Substitutions in a nanobody against a bacterial CoA-binding domain-containing protein

The target is a bacterial CoA-binding domain-containing protein, or possibly one domain of it: MASTDEFLSGEVFAVAGASNDRSKFGNRVLRHYLAHGKRAIPVHPTETEVEGLAVARTLANLPEPVWGLSIITPPRVTERLVEEAAAAGIERIWMQPGAESPAAIARARELGLEVIAGGPCVLVELR

The starting binder is a nanobody, numbered sequentially along its chain: EVQLVESGGGLVQPGGSLTLSCAASGFTVSGKFMAWYRQAPGKKRELVAGIAKDDKAGYMDSVKGRFTISRDNAKNSVYLQMNSLRAEDTAVYYCATRRRVYRGGRNRATGLWGQGTLVTVSS

Structure prediction before any mutation:
Amino acid sequence: MASTDEFLSGEVFAVAGASNDRSKFGNRVLRHYLAHGKRAIPVHPTETEVEGLAVARTLANLPEPVWGLSIITPPRVTERLVEEAAAAGIERIWMQPGAESPAAIARARELGLEVIAGGPCVLVELR
Amino acid sequence: EVQLVESGGGLVQPGGSLTLSCAASGFTVSGKFMAWYRQAPGKKRELVAGIAKDDKAGYMDSVKGRFTISRDNAKNSVYLQMNSLRAEDTAVYYCATRRRVYRGGRNRATGLWGQGTLVTVSS
């Protein structure tokens, strides 16, 4: 499993599953990055703006390179996002608890991505 | 001193093929993420294909099955084979790699880009 310290040493992140529902983990993770001085880009298929930030609808549409991708989506969506992340050249992914599946983790590693999954949470680890 | 130079663009009919080349100087392409991006007039630049440091390739959905990215370490080059070209593939194509910038205890991914090569697909 990849190091959470190395992941969080980055300055620019994408957050997939970040919606306008402030009670949902995707929104909370986005806000947590912002509160700690990180640049965070919400990624969501239908939202146009989240927390005042322009939303990328897909990983291919990210406006700049990201150091890492935080994933807060249902496992089936995560499986698709893994393929998109590799195609977009994203090297580091963090699947939040509840977003992972054995297939998604195995595929991400097969594609050469550095993966955090299986328990660690950005809300706990980013201090 | 580090540089990426694209070549091989041109005018082609729909259904045709082109091979784009990207020659690197000042660094080696071996073991690095390398990618092709494209930018059509009035559109944002988008990732077309990437080849990971272990040579696994990824593609945007609209080019899957038609385009192939490859690496030649001996020539320090990356290629994009484009088959079954369509009008919507018309764009300037850029070769790129990601670079790590470390400053003040913080890491960023940033890009190294070539100047681009124009591909025009028209009937």

All structures and binding effects described here are computed predictions, and none has been measured.

Q: What happens when the binder receives p.Gly50Leu in CDR2 and p.Thr110Ile in CDR3?

A: The pair is predicted to be harmful. In the starting binder, Gly50 only grazes target Ala87, and Thr110 grazes target Pro65. The candidate cannot be placed reliably on the target, so its new contacts are unknown. Leucine may need more room than the glycine site offers, but either substitution could be responsible. The starting sequence remains the working design.

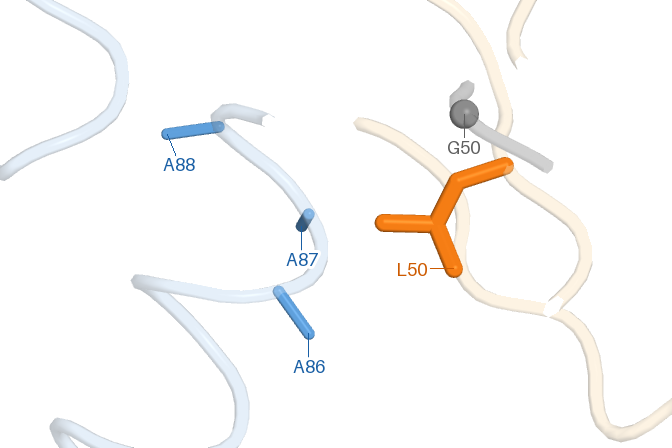
Binder p.Gly50Leu is shown near target Ala86, Ala87 and Ala88, with the old residue gray, the new one orange and the target residues blue. The close-ups each come from a single predicted structure, whose polar contacts are dashed; a bond that most other predictions lack is treated as absent in the text.

Q: How does p.Gly50Val fare alongside p.Arg106Leu in CDR3?

A: This too is predicted to be harmful, and is dropped. Binder Arg106 lies against target Glu11, forms a salt bridge with it and hydrogen-bonds to the backbone of target Gly37. A leucine side chain can supply neither polar interaction, and valine adds bulk at binder position 50. Either might explain why no dependable binding arrangement emerges.

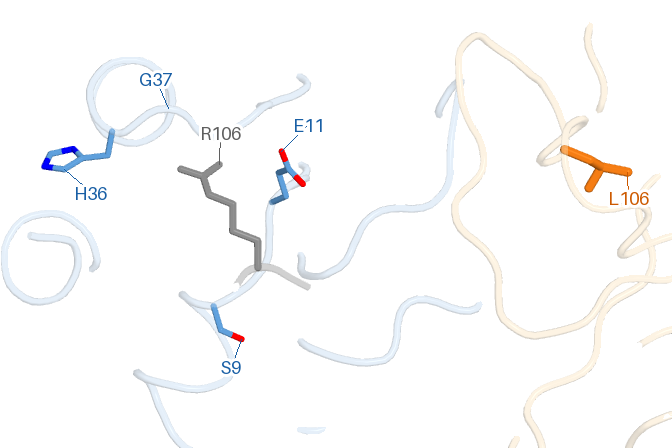
Binder p.Arg106Leu is overlaid on the earlier pose, near target Ser9, Glu11, His36 and Gly37.

Q: What about p.Lys56Ser in CDR2 with p.Asn107Val in CDR3?

A: The combination is predicted to be harmful, so the working design stands. Binder Lys56 has only a glancing contact with target Glu110. Binder Asn107 does more: its backbone hydrogen-bonds to the backbones of target Ser9 and Glu11, it makes a further hydrogen bond to Ser9, and it rests on target Trp67. The candidate's placement is too uncertain to show which contacts survive.

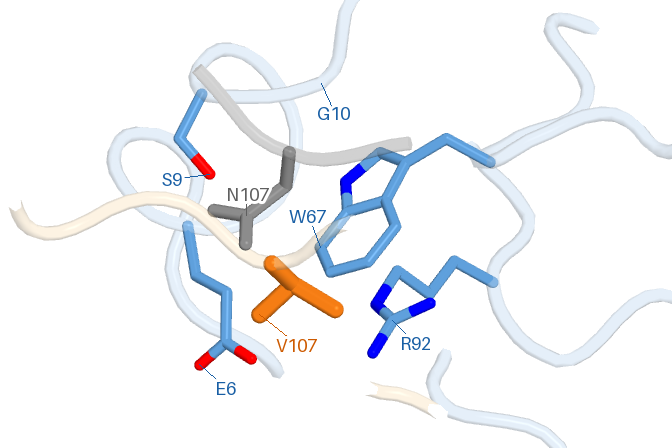
Binder p.Asn107Val is overlaid on the earlier pose, near target Ser9, Gly10 and Trp67.

Q: Suppose the substitutions are p.Lys56Phe and, in CDR3, p.Gly111Met?

A: Together they are predicted to be harmful, and neither is kept. Both original residues sit at the fringe of the interface, binder Lys56 by target Glu110 and binder Gly111 by target Pro65. With hydrophobic side chains at both sites, the model finds no convincing complex. Such faint original contacts do not explain why.

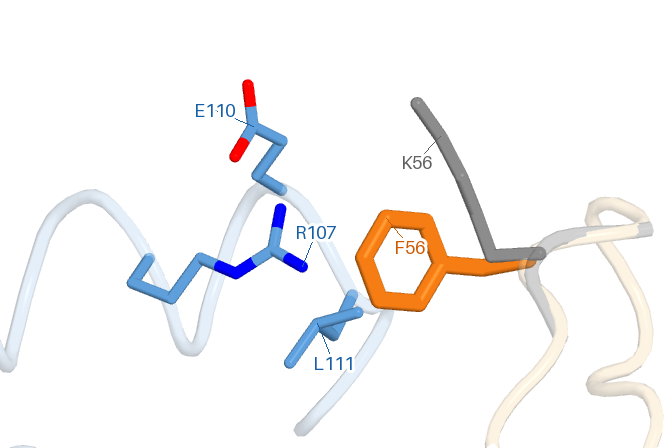
Binder p.Lys56Phe is overlaid on the earlier pose, near target Arg107, Glu110 and Leu111.

Q: And p.Lys56Phe by itself?

A: Alone, it is also predicted to be harmful, and is set aside. A flexible, positive side chain near target Glu110 becomes a rigid aromatic ring, and the binder's position becomes uncertain. This isolates the substitution in the starting sequence, although the contacts offer no clear cause.

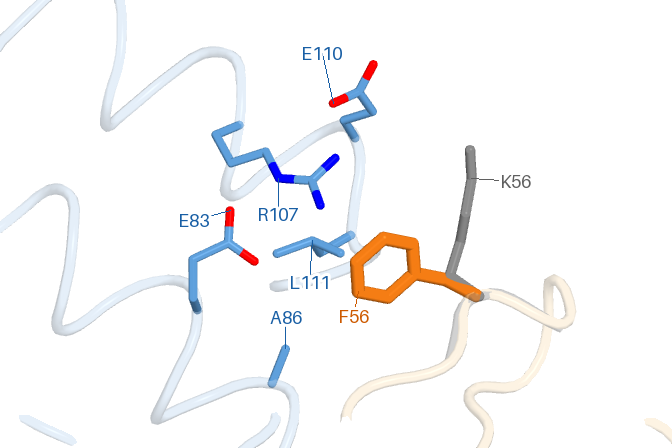
Binder p.Lys56Phe is overlaid on the earlier pose, among target Glu83, Ala86, Arg107, Glu110 and Leu111.

Q: What does p.Asp54Val do in CDR2?

A: It is predicted to be very helpful. Binder Asp54 hardly reaches target Leu111, whereas Val54 settles against it. A small hydrophobic side chain plausibly suits that leucine better than a carboxylate, which is costly to remove from water. Nearby, binder Lys53 now meets target Gly112 and hydrogen-bonds to its backbone, and binder Lys56 also leans on Leu111.

There are losses in CDR3: binder Arg98 gives up its hydrogen bond to the backbone of target Gly89, and binder Arg108 its packing against target Glu11. The gains appear to outweigh them, and Val54 enters the working design.

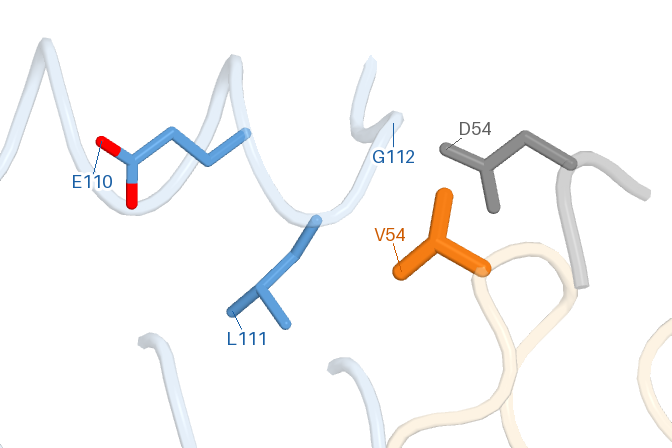
Binder p.Asp54Val is shown beside target Glu110, Leu111 and Gly112.

Q: Turning to CDR1, what follows from p.Phe33Val?

A: This substitution is predicted to be very harmful. The ring of binder Phe33 covers target Ala87, Ala88 and Gly89, where a helix runs into a loop. Such small residues leave a surface that a broad ring can lie against. Valine is hydrophobic too, but probably too short to span it, and the candidate has no trustworthy placement. Phe33 stays.

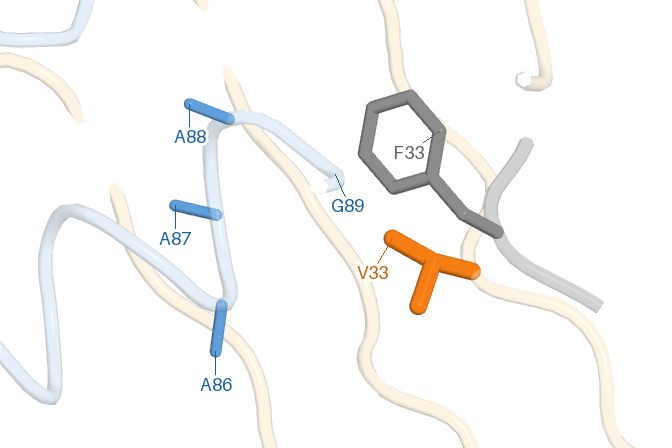
Binder p.Phe33Val is shown with target Ala86, Ala87, Ala88 and Gly89.

Q: What is the effect of a negative charge introduced into CDR3 by p.Thr110Glu?

A: It is predicted to be harmless, leaving things about level. Threonine and glutamate both merely brush target Pro65, which suggests that this binder position contributes little to the interface. The working design keeps Thr110.

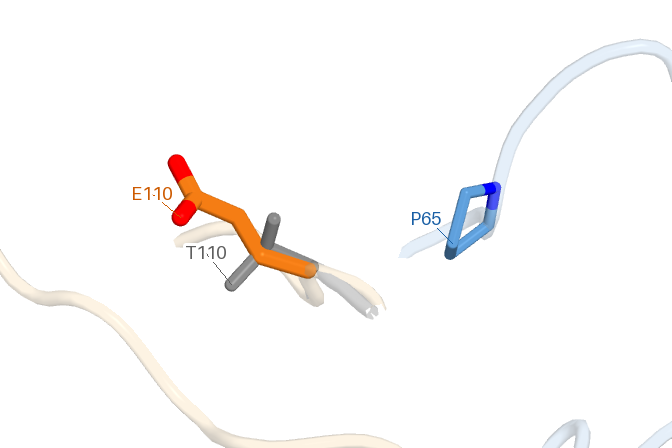
Binder p.Thr110Glu is shown near target Pro65.

Q: How do two leucines fare, p.Ala52Leu in CDR2 and p.Asn107Leu in CDR3?

A: They are predicted to be very harmful, and are discarded. Binder Ala52 fits against target Ala86, where a larger side chain might push the surfaces apart. Binder Asn107, which engages target Ser9, Glu11 and Trp67, loses its polar side chain at the same time. No reliable complex is obtained, and the two effects cannot be separated.

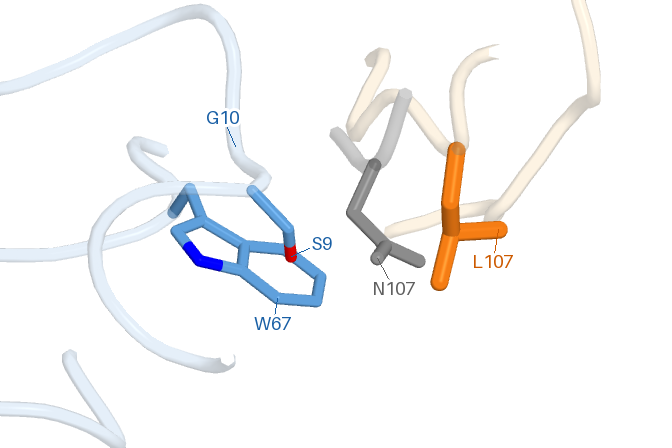
Binder p.Asn107Leu is shown with target Ser9, Gly10 and Trp67.

Q: What if the CDR3 neighbors change together, as p.Arg106Ser and p.Asn107Asp?

A: The result is predicted to be very harmful, and the binder adopts a different pose. Binder Arg106 lies along target Glu11, but Ser106 only skims target Pro65. Binder Asp107 holds no consistent contact, so the links to target Ser9, Glu11 and Trp67 disappear. Removing a positive charge and adding a negative one near Glu11 may make this loop a poor electrostatic match. Neither substitution is kept.

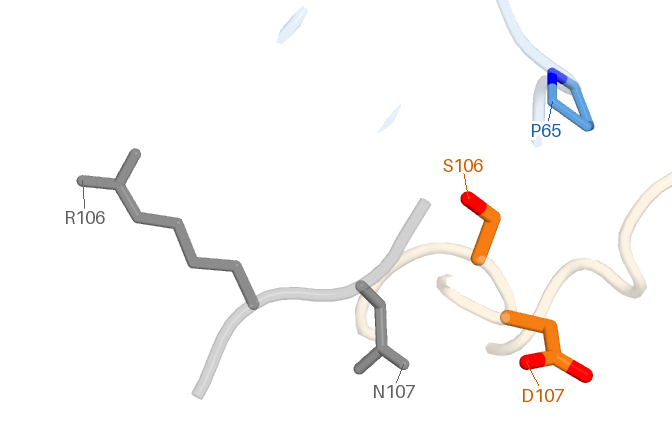
Binder p.Arg106Ser and p.Asn107Asp are shown with target Pro65, with the old binder overlaid on the new pose.

Q: What comes of p.Lys56Ser paired with p.Gly111Gln?

A: This pairing is predicted to be helpful. Binder Lys56 touches target Leu111 but also sits near the like charge of target Arg107. Ser56 is neutral and only brushes those residues and target Glu83. In CDR3, binder Gln111 lies against target Pro65, which glycine scarcely reaches, and binder Arg98 gains contact with target Gly89. Less repulsion, fuller packing or both could account for the gain. Ser56 and Gln111 join Val54 in the working design.

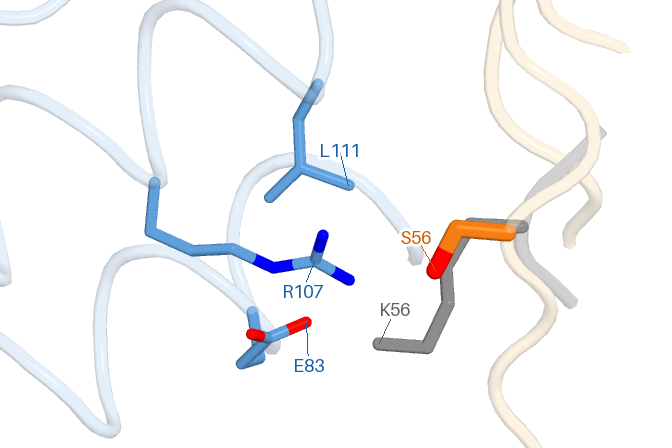
Binder p.Lys56Ser is shown with target Glu83, Arg107 and Leu111.

Q: From here, what do p.Ser56Phe in CDR2 and p.Arg98Ile in CDR3 do?

A: They are predicted to be helpful, and both are carried forward. Binder Phe56 nestles against target Glu83, Ala86 and Leu111, replacing serine's faint contacts. Binder Ile98 still meets target Gly89, though it lacks arginine's contact with target Pro65 and its hydrogen bond to the backbone of target Ala88.

Recall that Phe56 is predicted to be harmful in the starting sequence. It now has Val54, Ile98 and Gln111 for company, so its effect may depend on its surroundings. This candidate cannot tell us how to divide the credit between Phe56 and Ile98.

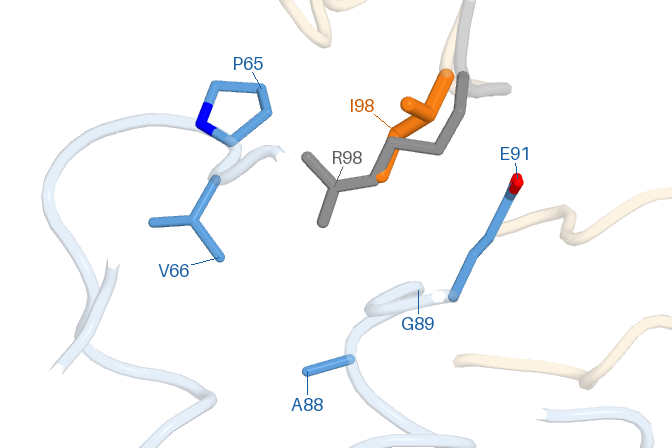
Binder p.Arg98Ile is shown among target Pro65, Val66, Ala88, Gly89 and Glu91.

Q: How does the binder respond to p.Phe56Tyr with p.Asn107Pro?

A: The two are predicted to be harmless, with no clear gain, and are not adopted. Binder Tyr56 retains target Glu83 and Leu111 but loses Ala86. Binder Pro107, which has no backbone NH, gives up asparagine's hydrogen bonds and instead rests against target Ser9, Gly10 and Trp67. Binder Arg100 also gains a salt bridge to target Glu6. The new contacts may offset the lost ones.

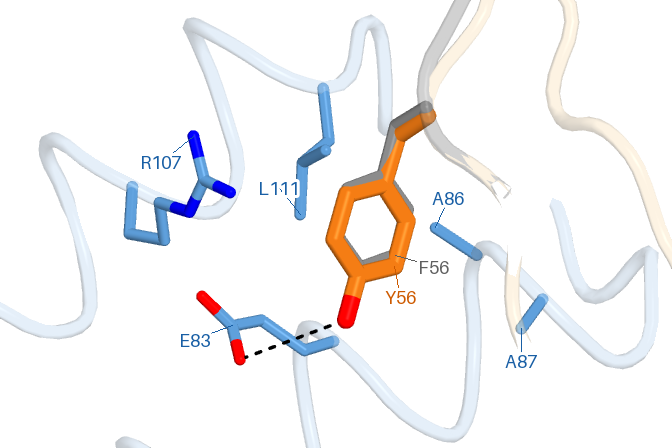
Binder p.Phe56Tyr is shown with target Glu83, Ala86, Ala87, Arg107 and Leu111.

Q: What about p.Asn107Tyr alone?

A: Predicted to be harmless, it leaves the design about where it is. Binder Tyr107 preserves the backbone pairing with target Ser9 and Glu11 and the contact with target Trp67, while packing replaces the additional hydrogen bond to Ser9. The salt bridge from binder Arg100 to target Glu6 appears again. The asparagine side chain thus seems replaceable, though the working design retains it.

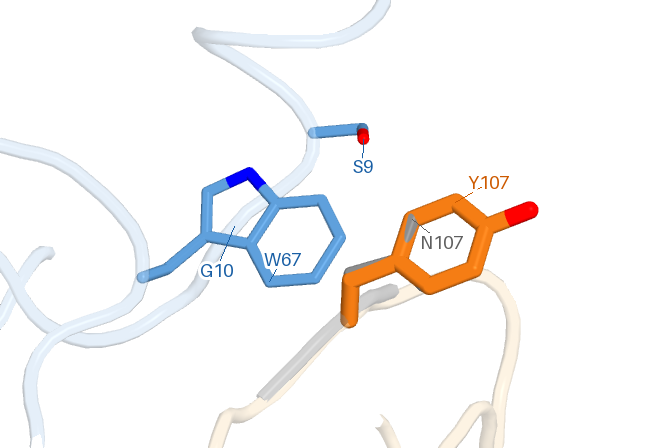
Binder p.Asn107Tyr is shown beside target Ser9, Gly10 and Trp67.

Q: Farther along CDR3, what is the outcome of p.Arg108Ile with p.Gln111Tyr?

A: Little changes overall, and the pair is predicted to be harmless. Binder Arg108 forms salt bridges with target Glu11 and Glu64 and touches Val12, while Ile108 simply lies against Glu11. Binder Tyr111 keeps target Pro65 and adds Glu64. Elsewhere, binder Ile98 reaches Pro65, and binder Arg100 meets target Glu91 and hydrogen-bonds to the backbone of target Gly89. These additions may compensate for the salt bridges. The working design is unchanged.

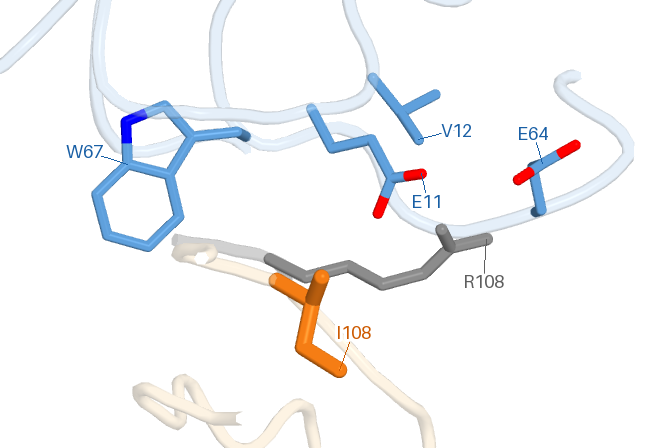
Binder p.Arg108Ile is shown with target Glu11, Val12, Glu64 and Trp67.

Q: And if p.Gln111Tyr comes with p.Ala109Glu instead?

A: Again the substitutions are predicted to be harmless, without an advantage that would carry them forward. Binder Ala109 sits against target Pro65. Glu109 instead contacts target Trp67 and forms a salt bridge with target Arg92, but it also approaches the negative charge of target Glu91, so attraction and repulsion may roughly cancel. Binder Tyr111 maintains the contact with Pro65, and binder Ile98 gains one.

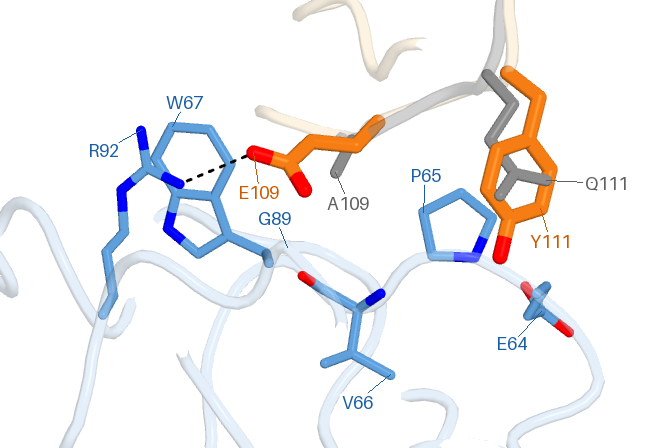
Binder p.Ala109Glu and p.Gln111Tyr are shown near target Glu64, Pro65, Trp67 and Arg92.

Q: What does a positive charge do when introduced by p.Asn107Arg?

A: It is predicted to be harmless and essentially neutral. The binder's new arginine lies against target Ser9 and Trp67 and keeps the backbone hydrogen bond with target Glu11, while those to Ser9 are lost. Binder Ile98 picks up target Pro65, and binder Arg100 gains contact with target Glu91 and a hydrogen bond to the Gly89 backbone. This looks like another even exchange, and Asn107 stays.

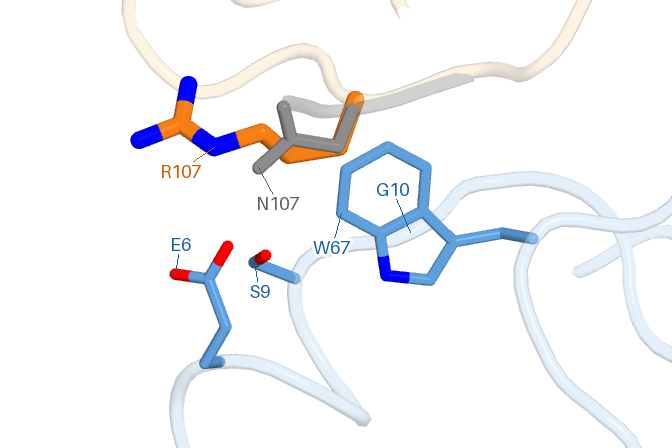
Binder p.Asn107Arg is shown with target Glu6, Ser9, Gly10 and Trp67.

Q: What happens with p.Phe33Leu in CDR1 and p.Arg100Gly in CDR3?

A: These are predicted to be very harmful, and the model cannot settle on a complex. Leucine removes the binder's ring from target Ala87, Ala88 and Gly89, while glycine removes the side chain that rests on target Trp67 and may loosen CDR3. The result agrees with that of p.Phe33Val, although the loss of Arg100 could also contribute here. Both substitutions are rejected.

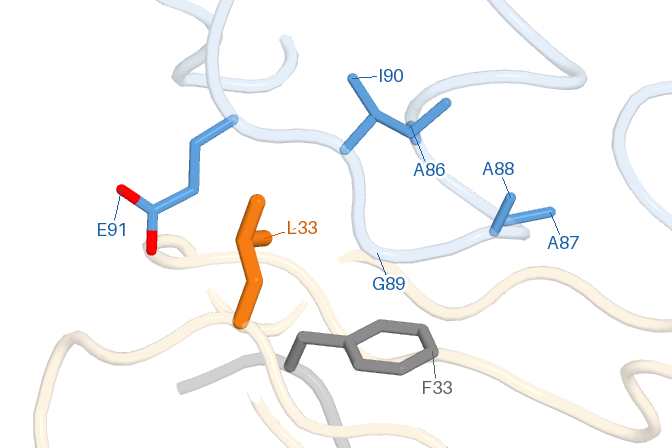
Binder p.Phe33Leu is shown against the target stretch from Ala86 to Glu91.

The best design of the series carries p.Asp54Val, p.Lys56Phe, p.Arg98Ile and p.Gly111Gln relative to the start. It is predicted to be far better than the starting binder, and its interface is modelled with confidence.

Its sequence is: EVQLVESGGGLVQPGGSLTLSCAASGFTVSGKFMAWYRQAPGKKRELVAGIAKVDFAGYMDSVKGRFTISRDNAKNSVYLQMNSLRAEDTAVYYCATIRRVYRGGRNRATQLWGQGTLVTVSS

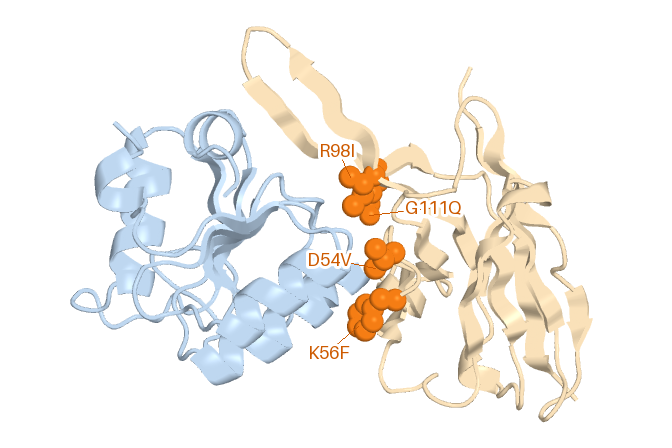
The whole final complex is shown with the target pale blue, the binder pale orange and the side chains that differ from the start as orange spheres.

Against this target, the predictions favor hydrophobic side chains of suitable size on the two helices that carry Ala86 and Leu111. The binder presents aromatic Phe33 over target Ala87 to Gly89, small Ala52 against Ala86, and Val54 against Leu111, with Lys53 bonding to the backbone of target Gly112. Single substitutions support Phe33 and Val54 most directly. An aromatic ring at binder position 56 fits the later designs, but is unfavorable in the starting sequence.

In CDR3, the favored design covers target Gly89 with Ile98, target Pro65 with Ala109 and Gln111, and target Trp67 with Arg100 and Asn107. Binder Arg106 and Arg108 face the acidic region around target Glu11 and Glu64. This loop has some latitude: position 107 accepts tyrosine or arginine, position 110 accepts glutamate, and the Arg108 salt bridges can go in a candidate that gains other contacts.

The predictions argue against shrinking binder Phe33 or leaving aspartate at position 54. More tentatively, since the evidence comes from paired substitutions, they disfavor enlarging binder Gly50 or Ala52, removing Arg100 or Arg106, and placing valine, leucine or aspartate at binder position 107.